# Side-chain substitutions in a minibinder against RecU

The target is the Holliday junction resolvase RecU from Mycoplasmatota.

Target sequence: MKNKGMFLESLLNKTISFYEKNMVGMFHKKPIPINFNSVKKGREVNQAWIASKSTVDYYGIYKGIFIAFEAKSTRLKSLPLVNIKYHQIDYLNKVNTLGGLGFFVIYYDTYDEYFLLLPGDLEGLDQKSLNIDVARKKGYSLEVMYPGILDFASVLDNLL

Starting minibinder: MSEFAQIIEINFKALLEQNKDNPEALAKRFRAFLFFVLQQDPEHQEEAFEVIAEVSEEFAREQQ

Folding the sequences together gives this model.
């Protein structure tokens, strides 16, 4: 199973379709047009605020819970944190605070290992990168299951 | 009903059942649920609100 880093998006799209087909949830791959900050400050400087780059690429609903997540992959032992924007961490933290479930899905291509990490797991790092050893310690390991499904639903069930 | 409406029904029933004894949690999770609904196409939004209304009425009757 080579080149899985390029295919993380394809794997996630197949996974999302599977969950929707089985009526368990529904997920979309596109930016959320409104973030929680914009709604909370809605009567003020809204136009300058709707810069549309303050959210993550995936959102949905699972067992009645709003879900938002970002997917990243690397061929290196460590994912450079420059690839994870602060506004993504901030947004996912806010999703968690406001009753949703926000997380990252990270694929270490060379090791063929997938992890689910909470935004808080990234904020305490001493280094400019997320080493796979840290992901193994702090994150939740995800399994690829038949027929090509990245099983993050089992981890979501434990977090709810 | 449509597949979308069925998904909304299942998810909203779960939200109500999981949070029926915690009004603060219910309010937070319902707000997040509405954010999801408001991102959908207008036709799906209409379906979702119809389901929400029907499920809410059923839930209210069951609490009495």
């Amino acid at each position: 199973m080579k080149n899985k880093g390029m295919f993380l998006e394809s794997l996630l799209n197949k996974t999302i379709s599977f969950y929707e087909k089985n009526m368990v949830g529904m997920f979309h791959k596109k930016p959320i047009p409104i973030n929680f900050n914009s709604v909370k400050k809605g009567r003020e400087v809204n136009q300058a605020w709707i810069a549309s780059k303050s959210t993550v690429d995936y959102y949905g609903i699972y067992k009645g819970i709003f879900i938002a997540f970002e997917a990243k992959s690397t061929r290196l032992k460590s994912l450079p944190l420059v690839n994870i924007k602060y506004h993504q961490i901030d947004y996912l933290n806010k999703v968690n605070t406001l009753g949703g479930l926000g997380f990252f899905v990270i694929y270490y291509d060379t090791y063929d290992e997938y992890f689910l990490l909470l935004p808080g797991d990234l904020e305490g790092l001493d280094q400019k990168s997320l080493n796979i050893d840290v992901a193994r310690k702090k994150g939740y390991s995800l399994e690829v299951m038949y027929p090509g499904i990245l099983d993050f639903a089992s981890v979501l069930d434990n977090l709810l | 009903m449509s597949e979308f409406a069925q998904i909304i029904e299942i998810n909203f029933k779960a939200l109500l059942e999981q949070n029926k004894d915690n009004p603060e949690a219910l309010a937070k999770r319902f707000r997040a649920f509405l954010f999801f609904v408001l991102q959908q196409d207008p036709e799906h939004q209409e379906e979702a609100f119809e389901v929400i209304a029907e499920v809410s009425e059923e839930f209210a009757r069951e609490q009495q």

All structures and binding effects described here are computational predictions, not measurements.

## I10Q

The I10Q candidate is predicted to bind about as well as the starting design, which remains the current lead. In the binder's first helix, I10 only grazes target M23, and glutamine does the same, while binder Q6 loses its contact with that methionine. So marginal a position apparently accepts either a nonpolar or a polar side chain.

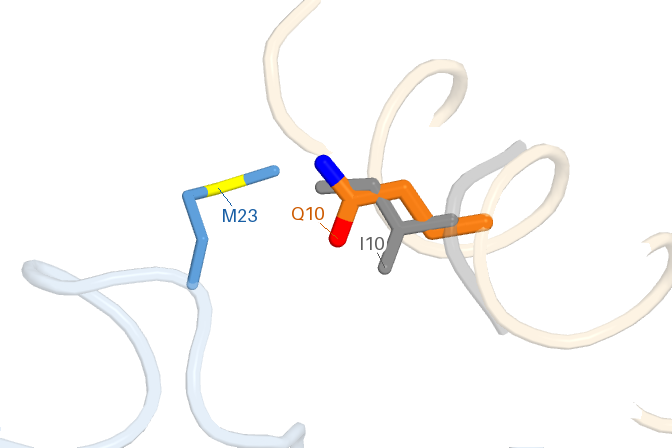
I10Q beside target M23, with the old side chain gray, the new one orange and target residues blue. The close-ups each come from a single predicted structure, whose polar contacts are dashed; the discussion ignores those that don't recur across predictions.

## F36Y

F36Y is predicted to impair binding and is set aside. Binder F36, in the second helix, lies against target M26, H28, Y59, G60, I61 and F66, a largely nonpolar patch of strand residues. The tyrosine variant cannot be placed reliably on the target. Its added hydroxyl may lack room or a hydrogen-bond partner in a site closely fitted to phenylalanine.

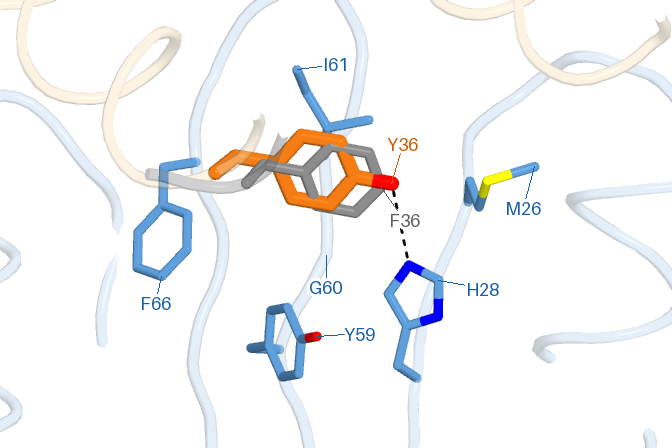
F36Y among target M26, H28, Y59, G60, I61 and F66.

## K28F

With K28F, the design is predicted to bind far worse, so lysine stays. Binder K28, in the second helix, hydrogen-bonds to the backbone of target T97 and rests against L98 at the end of a target helix. The variant's position is uncertain. Helix ends often expose carbonyl oxygens that suit a lysine's amino group, and a phenyl ring has no donor to offer them.

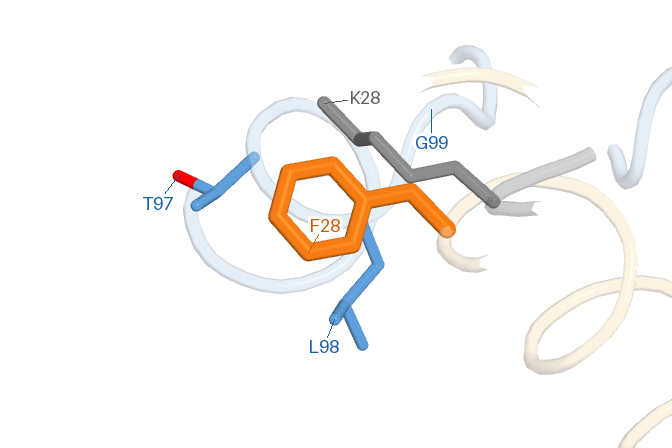
K28F near target T97, L98 and G99.

## F36L

The F36L substitution is predicted to impair binding severely and is dropped. No dependable binding geometry emerges. Leucine is hydrophobic, but it is smaller and branched, and probably cannot cover the target surface from M26 to F66 as the flat ring does. Taken with F36Y, this suggests that the site selects for shape as well as nonpolar character.

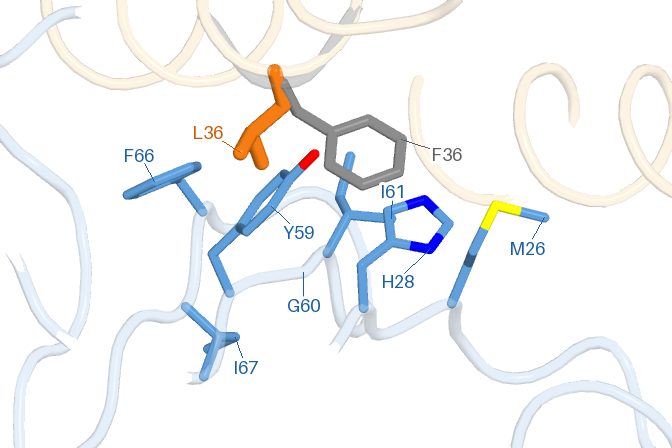
F36L, overlaid on the earlier design's pose, with target M26, H28, Y59, I61 and F66.

## N11D

For N11D, the prediction is much worse binding, and the current lead is unchanged. Binder N11, in the first helix, touches target I61 and hydrogen-bonds to the backbone of loop residues K63 and G64. The aspartate variant has no well-defined placement. Although nearly identical in shape, aspartate exchanges the amide's donor group for a negative charge, likely a poor match for backbone carbonyls in this loop.

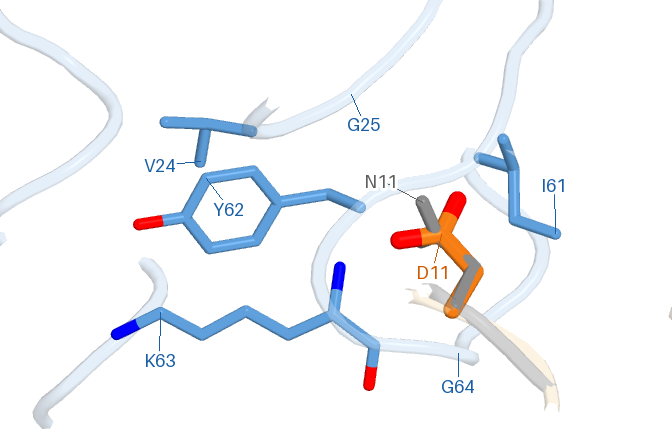
N11D, overlaid on the earlier design's pose, near target I61, Y62, K63 and G64.

## F33V

The candidate carrying F33V is predicted to bind far worse and is discarded. Binder F33 reaches from the second helix to target I61, whereas the valine variant yields no trustworthy complex. Valine may be too short to span that distance, and its branching close to the backbone also makes it less suited to a helix.

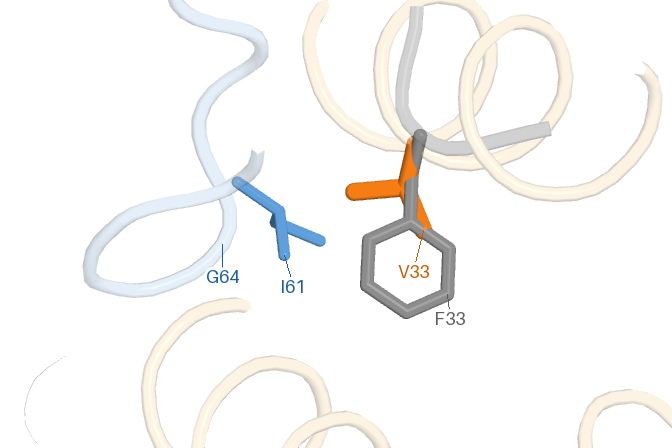
F33V beside target I61 and G64.

## Q40T

Q40T is predicted to impair binding, so glutamine is retained. From the loop after the binder's second helix, Q40 hydrogen-bonds to target H28. How the threonine variant would sit is unclear. Threonine can also form hydrogen bonds, but its shorter side chain may not reach the histidine.

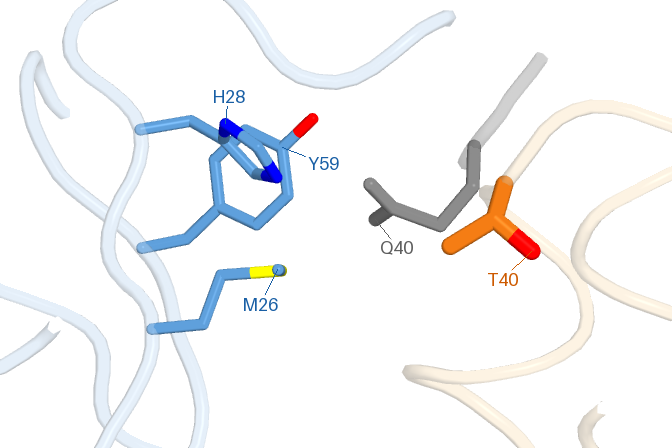
Q40T with target M26, H28 and Y59.

## Q39A

Q39A is predicted to improve binding, and this candidate becomes the current lead. Binder Q39, at the end of the second helix, touches target I32 and Y59; alanine keeps Y59 and meets P33 in place of I32. Binder F35 also gains contact with target I34, while binder A32 loses target F66. A small, helix-favoring residue may let this end settle against the nonpolar target loop without having to bury an amide.

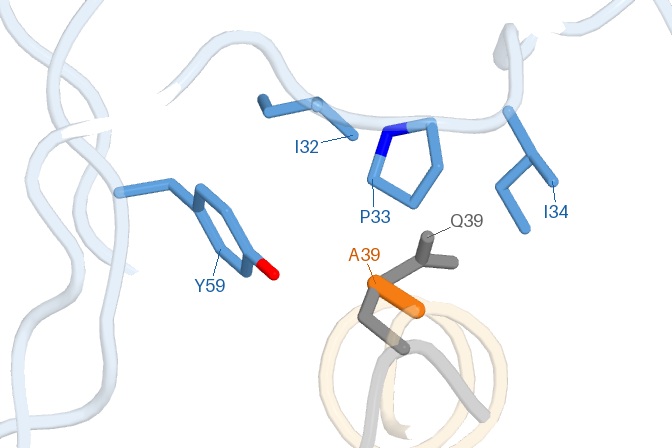
Q39A near target I32, P33, I34 and Y59.

## E3H

Adding E3H is predicted to improve binding, and it is carried forward. Near the start of the first helix, binder E3 touches only target M23. Histidine keeps that contact, lies against target E20 and hydrogen-bonds to its backbone, although binder Q6 loses contact with M23. The benefit plausibly comes from the new bond and from removing a negative charge near a target glutamate.

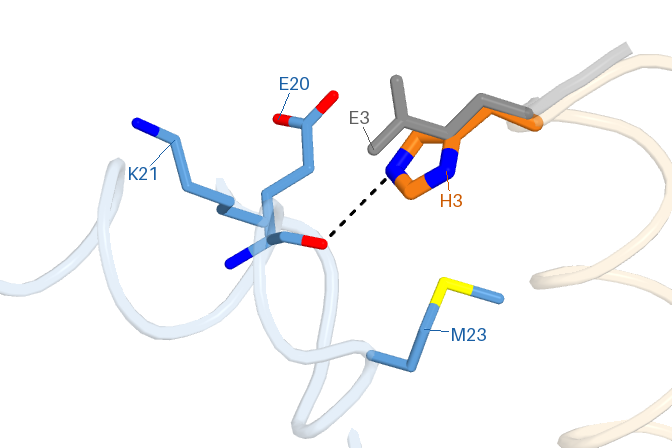
E3H beside target E20, K21 and M23.

## F35D

The F35D candidate is predicted to bind much worse and goes no further. In the current lead, binder F35 extends from the second helix to target I34, F36 and F66. With aspartate, the complex is poorly determined. Replacing a large ring with a short carboxylate probably removes hydrophobic contact and makes it costly to shield this position from water.

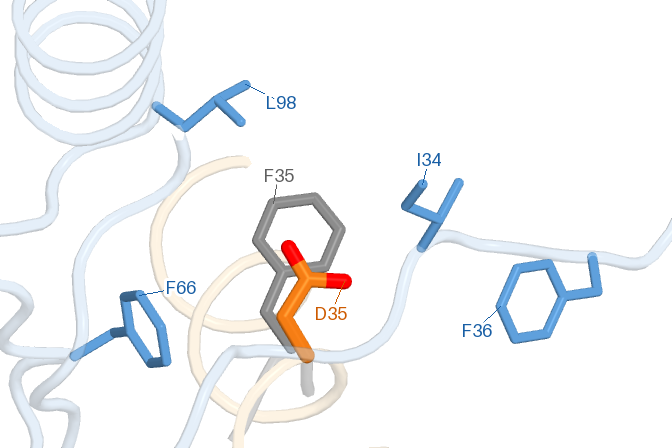
F35D among target I34, F36, F66 and L98.

## I10Q with E3H/Q39A in place

On this background, I10Q is predicted to improve binding and joins the current lead. Binder I10 now rests against target M23, and glutamine replaces that contact with a hydrogen bond to the M23 backbone. The same substitution was neutral in the starting design, where this bond did not appear. The intervening changes may have shifted the helix enough to bring the amide within reach.

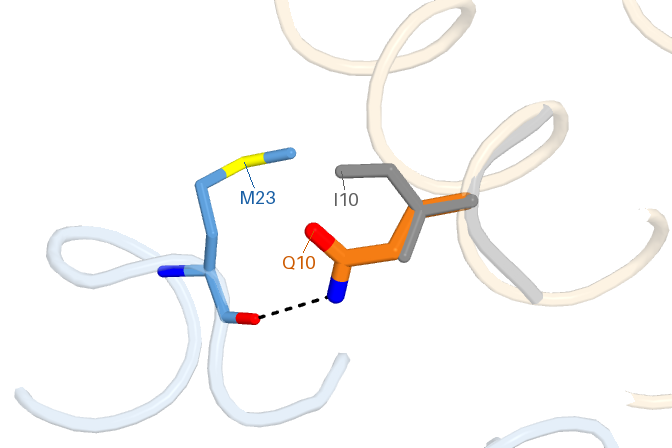
I10Q next to target M23.

## F4L/I7V/L15F/F36K

Together, F4L/I7V/L15F/F36K are predicted to impair binding greatly, and none is kept. In the binder's first helix, F4 touches target M26, I7 touches M23 and M26, and L15 touches G64; binder F36 covers the nonpolar strand patch. The variant cannot be positioned with any assurance. A charged lysine at position 36 is a plausible liability, given the earlier substitutions there, but this candidate cannot separate the effects.

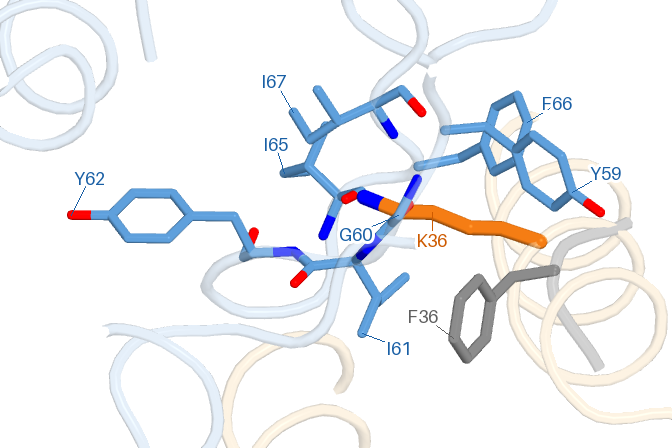
F36K, overlaid on the earlier design's pose, near target Y59, G60, I61 and F66.

## Q10Y

With Q10Y, the binder is predicted to bind worse, so Q10 stays. The glutamine's hydrogen bond to the target M23 backbone disappears, and tyrosine merely brushes target M23 and K63. As with isoleucine on this background, nonpolar bulk seems to be worth less than a well-placed amide.

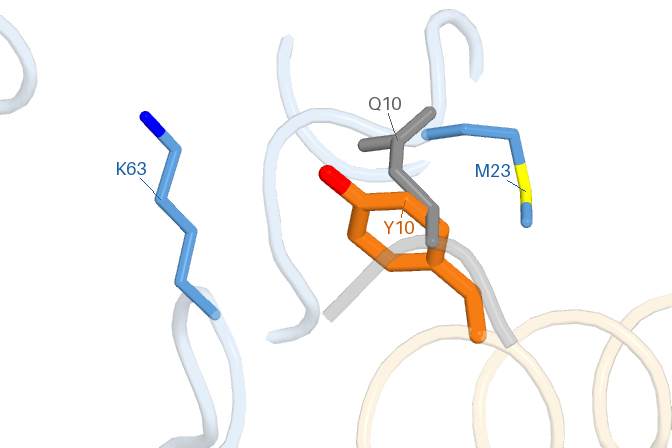
Q10Y with target M23 and K63.

## A32P

A32P is predicted to impair binding sharply and is not adopted. Binder A32 sits within the second helix, close against target G99. The proline variant has no reliable arrangement on the target. Proline lacks the backbone NH needed for helical hydrogen bonding, so it probably distorts the helix that presents binder K28, F33, F35 and F36.

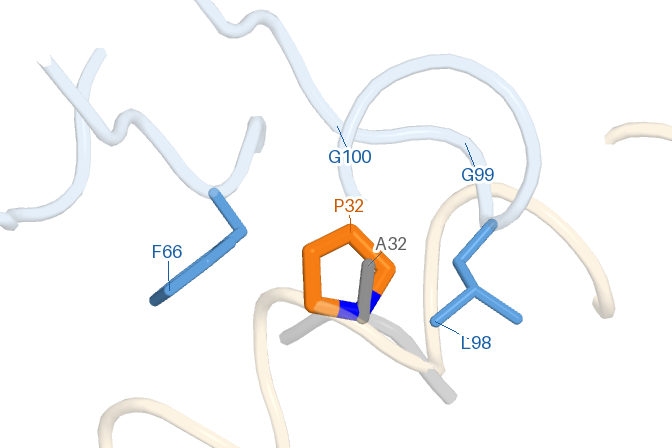
A32P, overlaid on the earlier design's pose, near target F66, L98, G99 and G100.

## L15K

The prediction for L15K is far worse binding, and leucine is retained. Binder L15 lies against target G64, whose lack of a side chain permits a close approach to the loop backbone. The placement of the lysine variant is doubtful. A longer, charged side chain may fit poorly in a space suited to a compact nonpolar one.

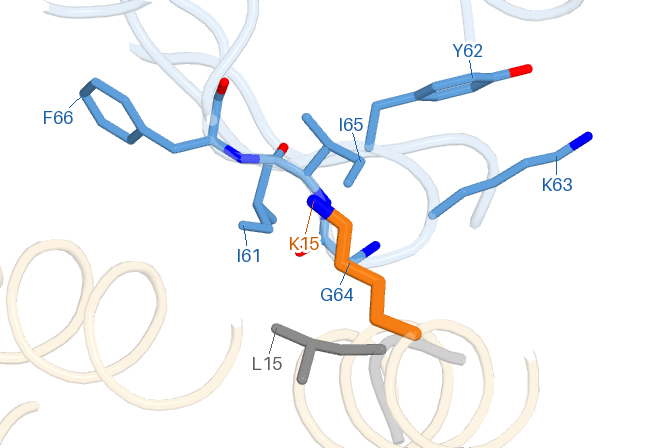
L15K, overlaid on the earlier design's pose, beside target Y62, K63, G64 and I65.

## I7L/Q18D/L34Q/F49Y

The combination I7L/Q18D/L34Q/F49Y is predicted to improve binding, and all four substitutions enter the current lead. Binder L7 touches target M23 and M26 just as isoleucine does, and D18, like Q18, only skims target K63. Binder positions 34 and 49, in the second and third helices, make no persistent target contact before or after. The contacts therefore do not explain the gain, and no single substitution can be credited.

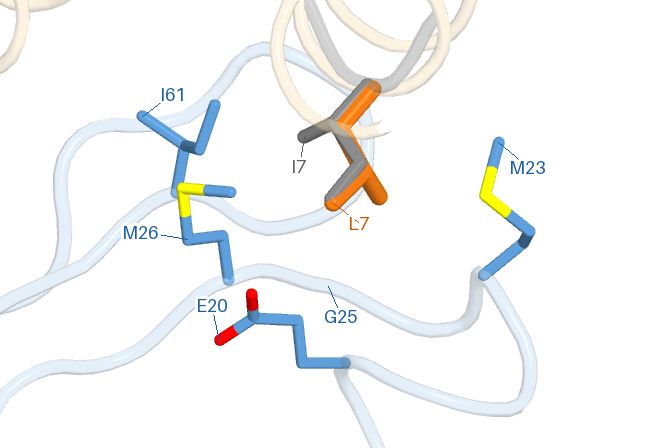
I7L near target E20, M23, G25, M26 and I61.

## L15F

On its own, L15F is predicted to bind far worse than the current lead and is left out. Phenylalanine still touches target G64, but binder A32 loses target G99 and binder F36 loses target H28. The larger ring may wedge the partners apart, disturbing the second helix's contacts. Along with L15K, this points to a need for leucine's size as well as its hydrophobicity.

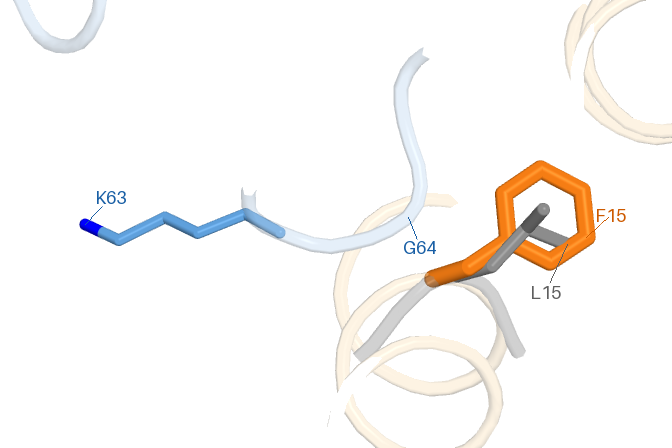
L15F beside target K63 and G64.

## Q6G/Q10M/A32V/A39S

The Q6G/Q10M/A32V/A39S candidate is predicted to bind much worse, leaving the current lead in place. Binder position 6 remains marginal to target M23, while M10 keeps contact with M23 but loses the backbone hydrogen bond. Binder V32 meets target F66 and L98 instead of G99, and S39 retains alanine's contacts with target P33 and Y59.

Elsewhere, binder H3 loses contact with target E20, K28 with G99, and F35 with L98. The missing bond, crowding by valine and a helix loosened by glycine could each contribute, but none is tested alone.

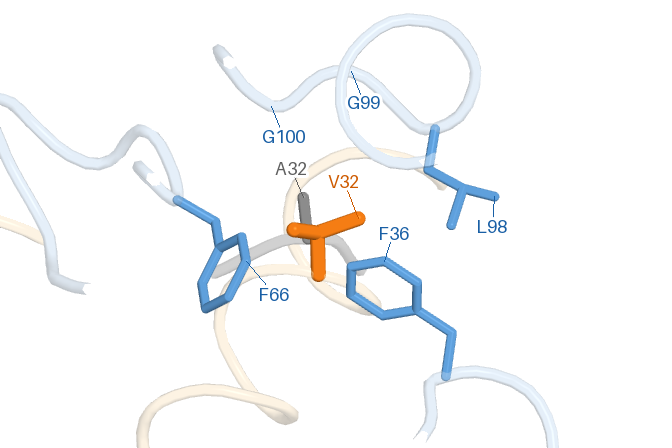
A32V among target F36, F66, L98, G99 and G100.

## Q6E/L7I/A14F/L16I

Q6E/L7I/A14F/L16I is predicted to leave binding essentially unchanged, and the current lead stands. All four sites lie in the binder's first helix and keep their contact patterns: position 6 grazes target M23, 7 touches M23 and M26, 14 touches K63, and 16 has no lasting target contact. These positions appear tolerant, although opposing effects could cancel.

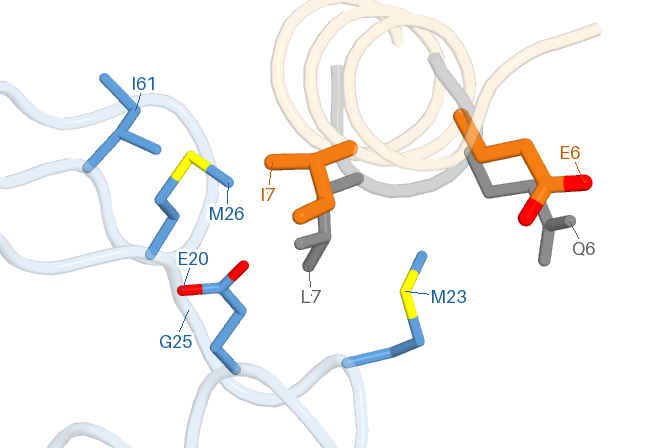
L7I and Q6E near target E20, M23, G25, M26 and I61.

## The resulting design

The best design carries E3H/I7L/I10Q/Q18D/L34Q/Q39A/F49Y. It is predicted to bind far better than the starting minibinder, and its interface is modelled with confidence.

Final sequence: MSHFAQLIEQNFKALLEDNKDNPEALAKRFRAFQFFVLAQDPEHQEEAYEVIAEVSEEFAREQQ

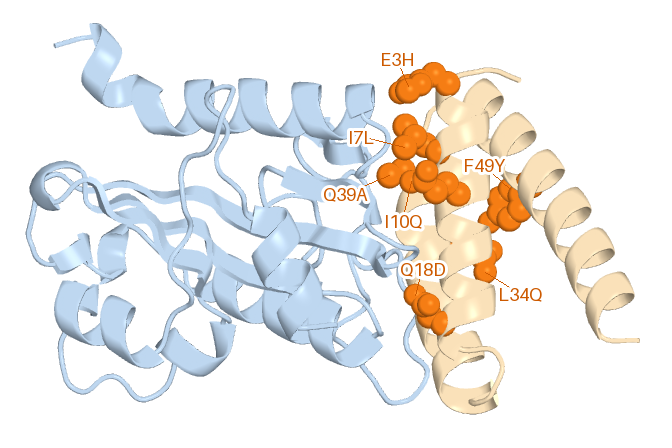
The final complex, with the target pale blue, the binder pale orange and side chains that differ from the start as orange spheres.

## What RecU wants from a binder

The predictions favor an aromatic center on the binder's second helix: F36 on the target strands around M26, Y59, I61 and F66, F33 against target I61, and F35 against target F36, F66 and L98. Small residues suit the flanks, with alanine at binder positions 32 and 39. On the first helix, F4 and an aliphatic residue at 7 cover target M26, while leucine at 15 fits against target G64.

Around this center, they favor polar side chains that reach the target backbone: binder H3 to E20, Q10 to M23, N11 to the Y62–G64 turn, and K28 to T97. Glutamine is also preferred to threonine at binder position 40, which hydrogen-bonds to target H28 in the starting design.

The predictions argue against shrinking binder F33 or F36, adding a hydroxyl to F36, placing charge at 11, 15 or 35, putting aromatic rings at 10, 15 or 28, and interrupting the second helix with proline.